# Designing a Helical Minibinder Against a DUF448 Domain: A Worked Example

A tryptophan on a target helix gives this site its character: a broad, flat aromatic ring that offers a binder a large non-polar surface. The target is a DUF448 domain-containing protein from Arthrobacter, and the binder is a minibinder of 70 residues.

Target sequence: MAKNAVAEEFETADANQAVRTCIGCRKKADRLQLVRVVRSTNSSGELEALVDVLRRMPGRGAWLHPHPDCWKLAIKRRAIGRALPGVTAISEVESFAQNSLEQGETT

The tryptophan is W71. Near it in the site lie F96 and N99, also on helices, and the loop residues P66 and H67. Strand residues V35, L50 and V51 add more non-polar surface, while E92 brings a negative charge. Loop residues V53, L54, R56 and M57 complete the site.

Starting binder sequence: QQQQQQQQEEEEEEERRERRFLIRIYLQLFRRYQKRLERAEGRNDPDAVRFYRLALAVLRRELAQLMRQQ

This is the structural model for those sequences.
Amino acid sequence: MAKNAVAEEFETADANQAVRTCIGCRKKADRLQLVRVVRSTNSSGELEALVDVLRRMPGRGAWLHPHPDCWKLAIKRRAIGRALPGVTAISEVESFAQNSLEQGETT
Amino acid sequence: QQQQQQQQEEEEEEERRERRFLIRIYLQLFRRYQKRLERAEGRNDPDAVRFYRLALAVLRRELAQLMRQQ
Repeated sequence: MAKNAVAEEFETADANQAVRTCIGCRKKADRLQLVRVVRSTNSSGELEALVDVLRRMPGRGAWLHPHPDCWKLAIKRRAIGRALPGVTAISEVESFAQNSLEQGETT
Repeated sequence: QQQQQQQQEEEEEEERRERRFLIRIYLQLFRRYQKRLERAEGRNDPDAVRFYRLALAVLRRELAQLMRQQ
């Protein structure tokens, strides 16, 4: 079990392509077309889901198309918690999915 | 032929929506990462400082590229 998980993340992707599955719509895409989300511990000790712009944060990544629908689906289906076990704080991901900023808020 | 043009226009419109959505994500991340950098500096966490400074530099570069494609 542990051997297969490690091999899938690093060795199968090191040669050519980094194809990932979007956890929202479950379709495959090049990882350069996807947004990476990772588990991280915040200053309060909570496990939270953060967008990993560098794609270099340690640990397992979850991947999402840059579409609001994919983010909404991932939240609705609780796919973030399945892909990132132990995450309890998803407010960053939720803020992107709700499109609460579609009305062009400016303070 | 008209159906092909409508499909091409829908695909182009979807790409523009994707680009705008990604820009919005990166702008919000930029603001949040600036706050996290300030907090990491305040608590003297050099690993977090290095991480967020690098992440902010990448965000700045990616935003510039996305905005040129508009």

The binder residues that change lie on two helices, called helix 1 and helix 2 below. No laboratory affinity measurements support what follows: structures and outcomes alike are computed predictions. The starting design's placement on the target is itself uncertain, so its contacts cannot be read reliably. Each candidate is compared with the best design so far, and its mutations are kept only if it becomes the new best.

## 1. E18->F/R24->E/R32->V

All three mutations lie on helix 1 of the binder. E18 gives way to a large aromatic residue, R24 swaps positive charge for negative, and R32 becomes small and non-polar. What the old residues touch is unresolved.

The predicted effect of E18->F/R24->E/R32->V on binding is negative, and the starting design remains the best so far. The new side chains have no reliable placement either. Two positive charges disappear, which may matter beside a target carrying E92, but the model cannot confirm it.

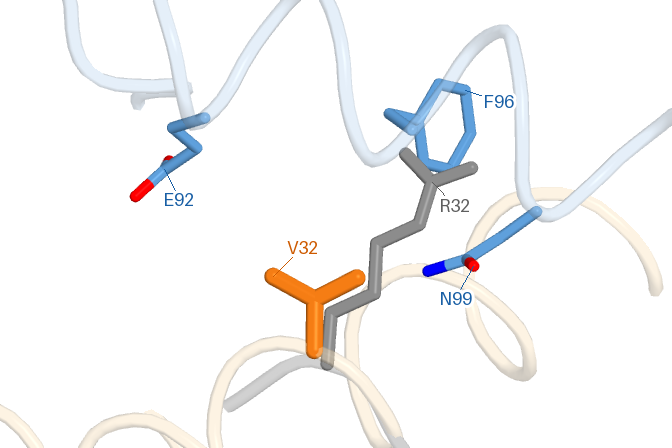
Close-up of R32->V with target residues E92, F96 and N99; the old side chain is gray, the new one orange and the target's residues blue, with the old binder laid onto the new pose. Dashes in these pictures mark polar contacts in a single prediction; the discussion ignores those that don't recur across predictions.

## 2. E18->M/Q28->R

Position 18 changes again, this time from a charged residue to flexible, non-polar methionine. Further along helix 1, neutral Q28 becomes positively charged arginine. The contacts of E18 and Q28 are still unknown.

E18->M/Q28->R appears inconsequential for predicted binding, so neither mutation is carried forward. M18 and R28 cannot be placed with confidence, and the contacts offer no explanation for the tie.

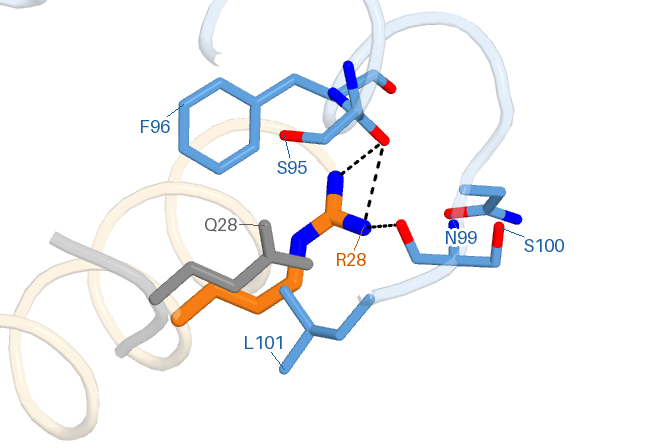
Close-up of Q28->R with target residues S95, F96, N99, S100 and L101.

## 3. E14->Q/R24->N/Y26->V/L59->V

Three mutations fall on helix 1 and one, L59->V, on helix 2. E14 and R24 lose their charges, Y26 loses its aromatic ring, and L59 becomes slightly smaller. None of the old residues has a dependable contact to report.

The binder carrying E14->Q/R24->N/Y26->V/L59->V is expected to underperform the best design so far, which stays unchanged. With no trustworthy pose, the cause is open; the loss of size at Y26 and of charge at R24 are both possible contributors.

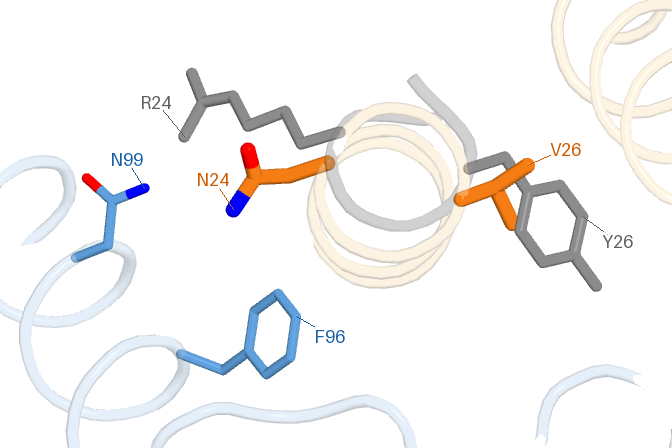
Close-up of R24->N and Y26->V with target residues F96 and N99, the old binder laid onto the new pose.

## 4. F21->L/I25->Y/Q28->V/F51->W

On helix 1, F21 loses its ring, I25 gains one with a hydroxyl group, and polar Q28 becomes non-polar valine. On helix 2, F51 becomes the larger tryptophan. The old contacts remain unresolved.

The computed interface of F21->L/I25->Y/Q28->V/F51->W is likely worse than that of the best design so far, and the mutations are dropped. The new residues have no settled positions, so the drop cannot be assigned to any of the four.

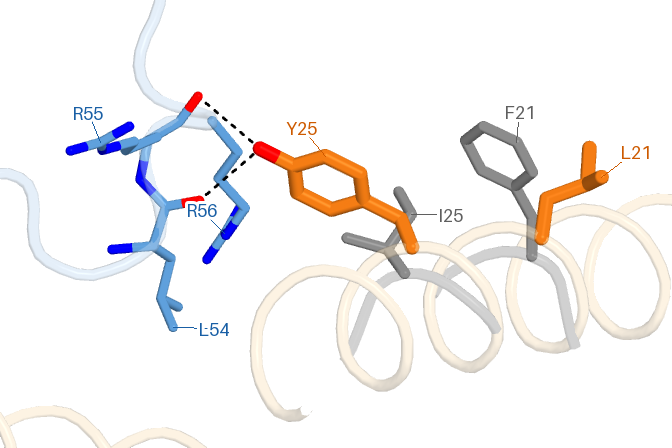
Close-up of F21->L and I25->Y with target residues L54, R55 and R56, the old binder laid onto the new pose.

## 5. I25->L/Q28->L

Both mutations place leucine on helix 1. I25->L keeps size and polarity but changes the branching of the side chain; Q28->L replaces a polar group with a non-polar one. The contacts of I25 and Q28 are unknown.

When I25->L/Q28->L is introduced into the best design so far, predicted binding improves. This becomes the new best, and both leucines are carried forward. The pose can now be read: L25 rests against the target's V35 and F96, and L28 also meets F96. Non-polar side chains probably suit this non-polar patch, though the two contributions are not separated.

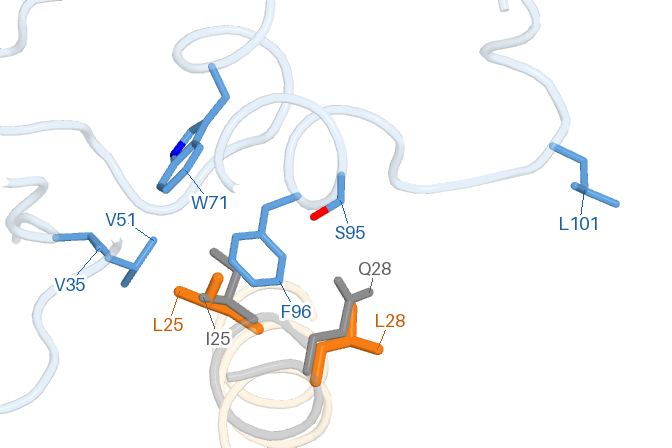
Close-up of I25->L and Q28->L with target residues V35, V51, W71, S95, F96 and L101.

## 6. E14->D/E18->Q/L22->R/L25->Q

All four positions are on helix 1. E14 has no lasting contact with the target. E18 and L22 both sit against P66, and L25 lies on V35 and F96. The mutations shorten E14, neutralize E18, and make L22 charged and L25 polar.

The predicted effect of E14->D/E18->Q/L22->R/L25->Q on binding is strongly negative, and the best design so far is retained. The modelled pose is no longer reliable, so no new contacts can be read. Replacing two non-polar leucines at a largely non-polar surface is a likely cause.

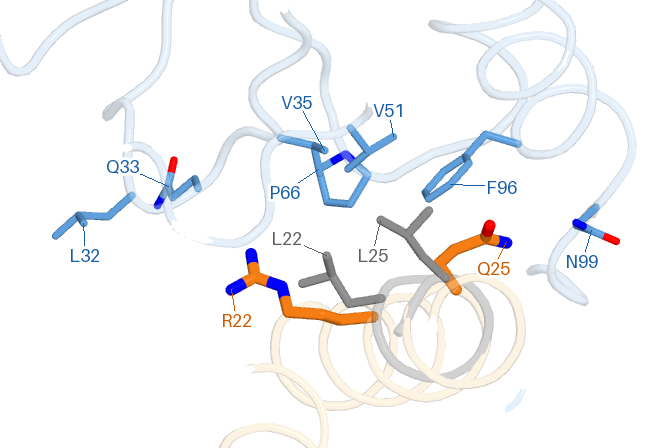
Close-up of L25->Q and L22->R with target residues L32, Q33, V35, V51, P66, F96 and N99.

## 7. F21->V/R24->T/L25->I

F21 of the binder spans much of the site, touching P66, H67, P68, W71 and F96. R24 lies along N99, and L25 covers V35 and F96. The mutations shrink F21 and R24 and change the shape of L25.

F21->V/R24->T/L25->I appears highly detrimental to predicted binding, and none of it is kept. The new side chains have no dependable placement. Valine is smaller than phenylalanine and has no ring, so it probably cannot cover the same surface, but the other two changes may share the blame.

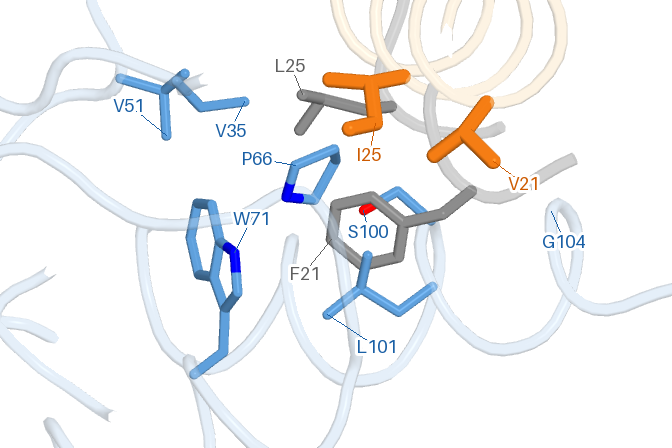
Close-up of F21->V and L25->I with target residues V35, V51, P66, W71, S100, L101 and G104.

## 8. R24->T/L25->I/F51->I

R24->T and L25->I return, now with F21 intact. The third mutation is on helix 2, where F51 rests on the target's L54 and M57. As before, R24 contacts N99, and L25 contacts V35 and F96.

The binder carrying R24->T/L25->I/F51->I is expected to underperform the best design so far, which stands. T24 keeps only a light touch on N99, I25 trades V35 for W71, and I51 grazes L54. Elsewhere, E18 leaves P66, Y26 leaves V53, and Y33 loses its hydrogen bond to the backbone of V51. Smaller side chains at positions 24 and 51 plausibly weaken the fit.

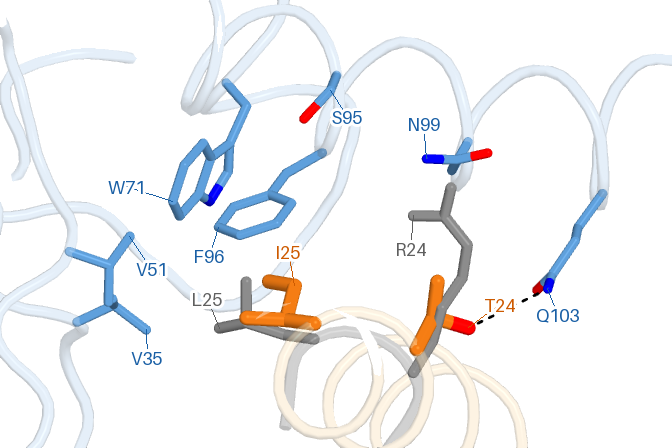
Close-up of L25->I and R24->T with target residues V35, V51, W71, S95, F96, N99 and Q103.

## 9. R17->Y/L22->F/R24->Y/L29->R

This candidate changes four helix 1 residues. R17 has no stable contact, L22 sits on P66, R24 on N99, and L29 on V51 and F96. Three positions become aromatic, while L29 becomes a long, charged arginine.

The computed interface of R17->Y/L22->F/R24->Y/L29->R is likely far worse than that of the best design so far, so the design reverts. No reliable contacts replace the old ones. Putting a charge where L29 met non-polar V51 and F96 is a reasonable suspect, not an isolated cause.

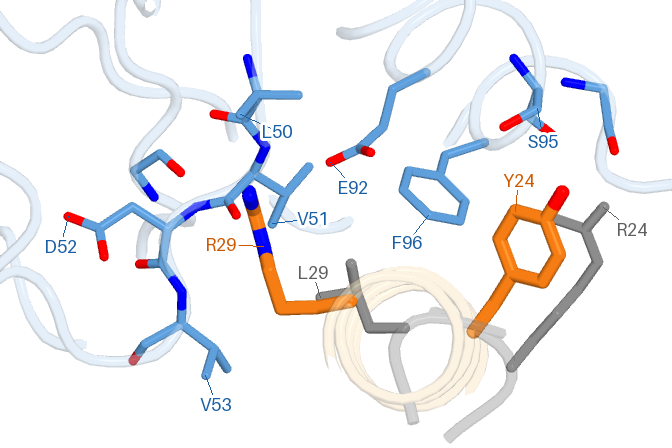
Close-up of L29->R and R24->Y with target residues R36, L50, V51, D52, V53, E92, S95, F96 and Q98, the variant laid onto the earlier design's pose.

## 10. L25->V/R36->H

L25, packed against V35 and F96, loses some of its length. R36, near the end of helix 1, forms a salt bridge with the target's E92; histidine is less reliably charged than arginine.

When L25->V/R36->H is introduced into the best design so far, predicted binding declines sharply, and both mutations are discarded. The pose becomes uncertain. A shorter side chain at 25 and a weaker positive charge at 36 could each contribute.

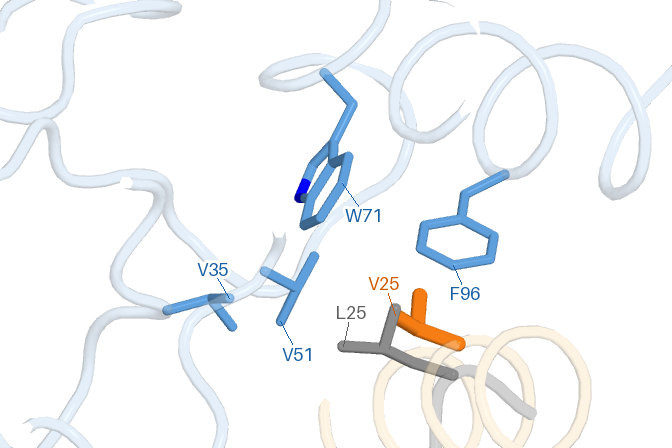
Close-up of L25->V with target residues V35, V51, W71 and F96.

## 11. E18->H/F21->H/F51->K

Two histidines enter helix 1 and a lysine enters helix 2. E18 lies against P66. F21 covers P66, H67, P68, W71 and F96, and F51 rests on L54 and M57.

The predicted effect of E18->H/F21->H/F51->K on binding is strongly positive. It is the new best, and all three mutations are carried forward. H18 keeps P66 and adds a hydrogen bond to the backbone of Q33. H21 holds P66, H67 and P68 but gives up W71 and F96, while K51 has no lasting contact. R24 gains a hydrogen bond to the backbone of F96, and R32 exchanges one with S95 for one with S91. Y33 loses its bond to the backbone of V51, and A55 leaves L54. Histidine's ability to pair ring contacts with hydrogen bonding may help, but the three mutations are not separated.

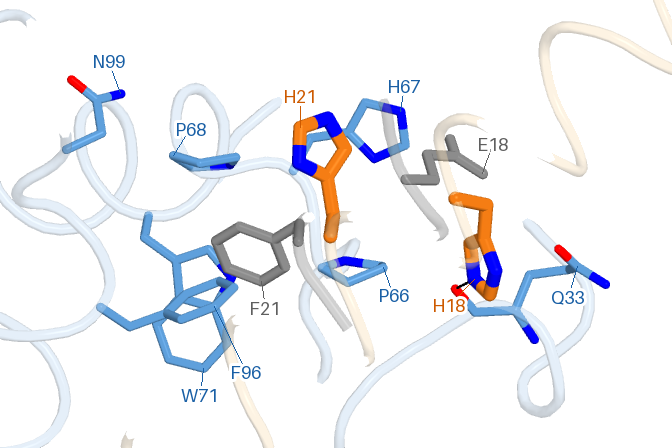
Close-up of F21->H and E18->H with target residues Q33, P66, H67, P68, W71, F96 and N99.

## 12. A57->I/V58->E

Both mutations are on helix 2. A57 makes no stable target contact and becomes bulkier. V58 lies against the target's L54 and becomes negatively charged.

A57->I/V58->E appears inconsequential for predicted binding, and the best design so far is unchanged. I57 still makes no lasting contact, and E58 still reaches L54. H18 also meets Q33, and E62 meets L54. The preserved contact at 58 probably explains part of the tie.

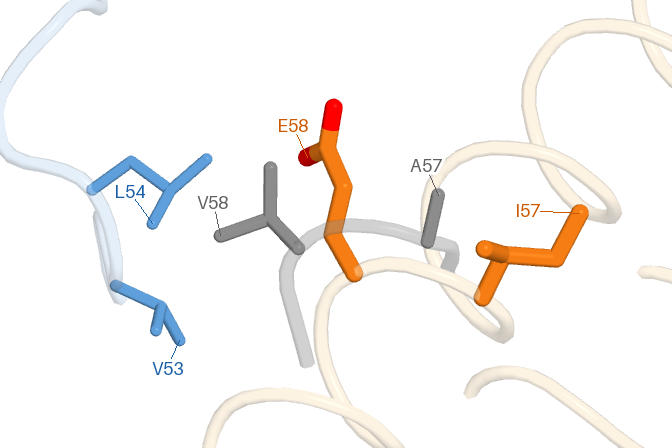
Close-up of V58->E and A57->I with target residues V53 and L54.

## 13. L22->N/L28->G/L29->V/Y33->F

Four helix 1 residues change. L22 sits on P66, L28 on F96, and L29 on V51 and E92; Y33 has only a light contact with V51. L22 becomes polar, L28 loses its side chain, L29 becomes smaller, and Y33 loses its hydroxyl group.

The binder carrying L22->N/L28->G/L29->V/Y33->F is expected to underperform the best design so far by a wide margin, so the mutations are rejected. Its pose cannot be trusted. Glycine has no side chain to cover F96, a likely part of the loss.

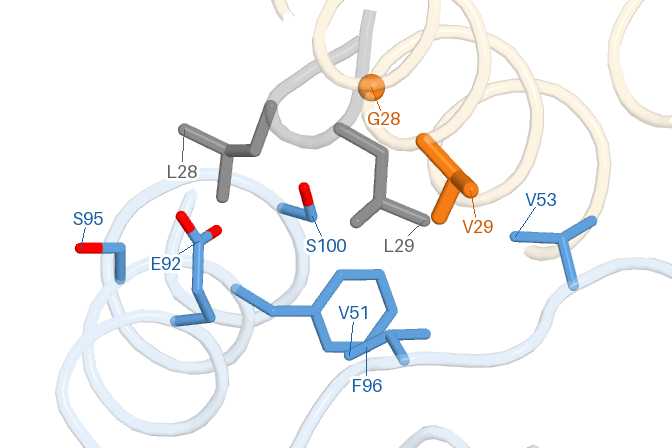
Close-up of L29->V and L28->G with target residues V51, V53, E92, S95, F96 and S100.

## 14. L22->F/R24->K/Y33->E/R36->E

L22 contacts P66, R24 hydrogen-bonds to the backbone of F96 and Q98, Y33 touches V51 lightly, and R36 forms a salt bridge with E92. The mutations enlarge L22, keep the charge at 24, and make 33 and 36 negative.

The computed interface of L22->F/R24->K/Y33->E/R36->E is likely much worse than that of the best design so far, which is kept. The pose shifts. F22 reaches Q33, L34, V35 and P66, but K24 only skims N99, Q103 and E105, and neither new glutamate has a lasting contact. L28 gains N99, while L25 leaves F96, and H18 and R32 lose their hydrogen bonds to the backbone of Q33 and to S91. Reversing the charge at 36 removes the attraction to E92, a probable contributor.

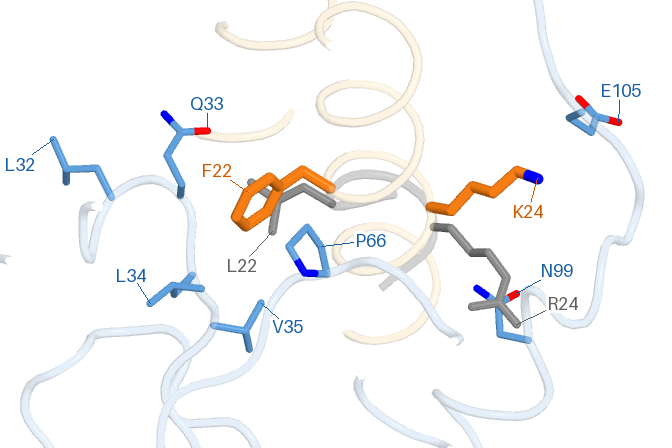
Close-up of R24->K and L22->F with target residues L32, Q33, L34, V35, P66, N99 and E105.

## 15. L29->V/K35->R/A55->L/V58->E

L29 contacts V51 and E92, and V58 contacts L54. K35 on helix 1 and A55 on helix 2 have no stable target contact. K35->R preserves charge, A55->L adds bulk, and V58->E returns in new company.

When L29->V/K35->R/A55->L/V58->E is introduced into the best design so far, predicted binding improves. All four mutations are carried forward in the new best. The pose shifts: V29 meets V51 and V53, L55 brushes L54, and E58 keeps L54 while forming a salt bridge with R56. R35 remains without a contact. L28 gains E92, and R32 gains L50 and a hydrogen bond to the backbone of V51. L22 leaves P66, and H18 and R24 lose hydrogen bonds to the backbones of Q33 and Q98. The opposite charges of E58 and R56 offer a plausible benefit, not an isolated one.

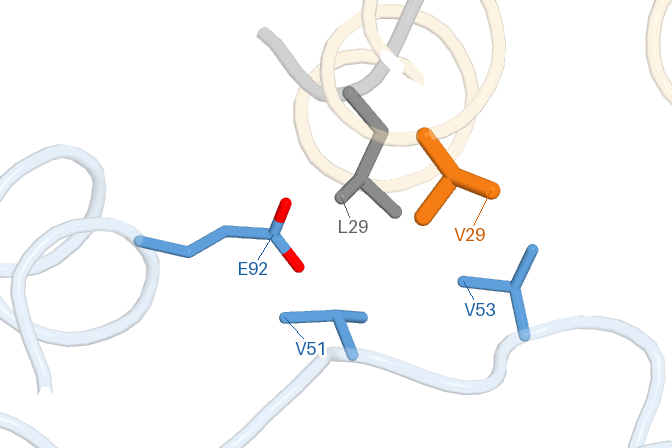
Close-up of L29->V with target residues V51, V53 and E92.

## 16. L25->V/L28->H/R32->Y

These mutations fall in the middle of helix 1. L25 now touches V35, V51, P66, W71 and F96. L28 meets E92. R32 contacts L50 and E92, with a salt bridge to E92 and a hydrogen bond to the backbone of V51.

The predicted effect of L25->V/L28->H/R32->Y on binding is strongly negative, and the best design so far survives intact. No dependable contacts can be read. Tyrosine lacks the positive charge that R32 offers E92, a likely cost alongside the changes at 25 and 28.

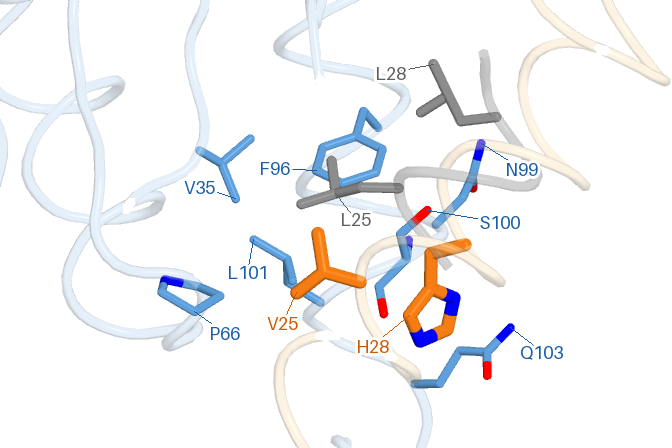
Close-up of L25->V and L28->H with target residues V35, P66, F96, N99, S100, L101 and Q103.

## 17. E10->P/R17->E/R31->A

None of these helix 1 residues has a stable target contact. E10 becomes proline, R17 reverses its charge, and R31 shrinks to alanine.

E10->P/R17->E/R31->A appears inconsequential for predicted binding, so the mutations are not carried forward. E17 gains a hydrogen bond to H67, while P10 and A31 remain without contacts. The tie probably reflects how little the original side chains contributed directly.

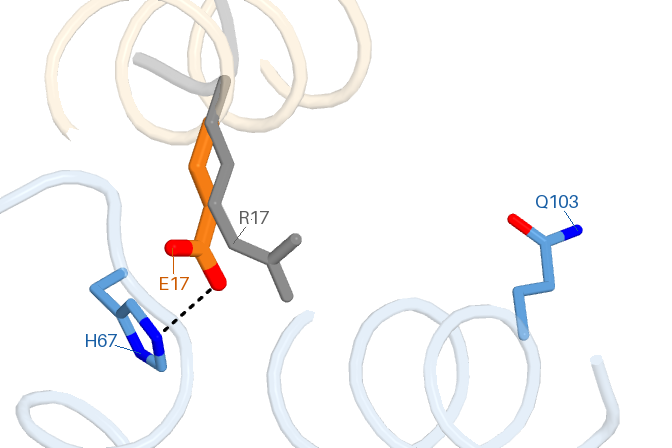
Close-up of R17->E with target residues H67 and Q103.

## The final design

The best design overall is the one from candidate 15, predicted to be far better than the start. It combines I25->L/Q28->L, E18->H/F21->H/F51->K and L29->V/K35->R/A55->L/V58->E.

Final binder sequence: QQQQQQQQEEEEEEERRHRRHLIRLYLLVFRRYQRRLERAEGRNDPDAVRKYRLLLAELRRELAQLMRQQ

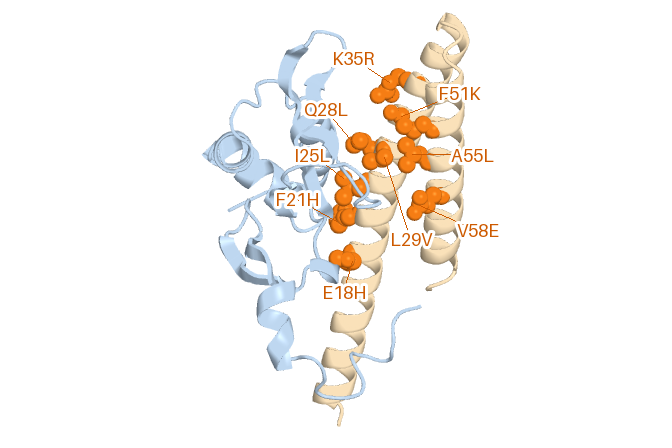
The whole final complex, with the target pale blue, the binder pale orange, and the side chains that differ from the start shown as orange spheres.

## What this target wants from a binder

The predictions favor a non-polar center on helix 1. L25 is its anchor, covering V35, V51, P66, W71 and F96; candidates replacing it with glutamine, isoleucine or valine all rank lower, though always with other mutations. L28 and V29 extend this center. Valine at 29 appears in both a losing and a winning combination, so its value depends on context or companions.

Around the center, the predictions favor arginine at 32, where it pairs with E92 and hydrogen-bonds to the backbone of V51. Arginine at 24 contacts F96 and N99, and every candidate that replaces it ranks lower, again never alone. Histidines at 18 and 21 suit the stretch from P66 to P68. On helix 2, E58 can pair with R56 while touching L54, but its benefit is unproven because one candidate carrying it merely ties.

The patterns to avoid are polar or shortened side chains at 25, loss of the side chain at 28, and loss of positive charge at 32. L22 also deserves caution: every candidate that changes it falls far behind, although it has no listed target contact in the final design. Positions 10, 17 and 31 look more tolerant, at least to the combination tried in the last candidate.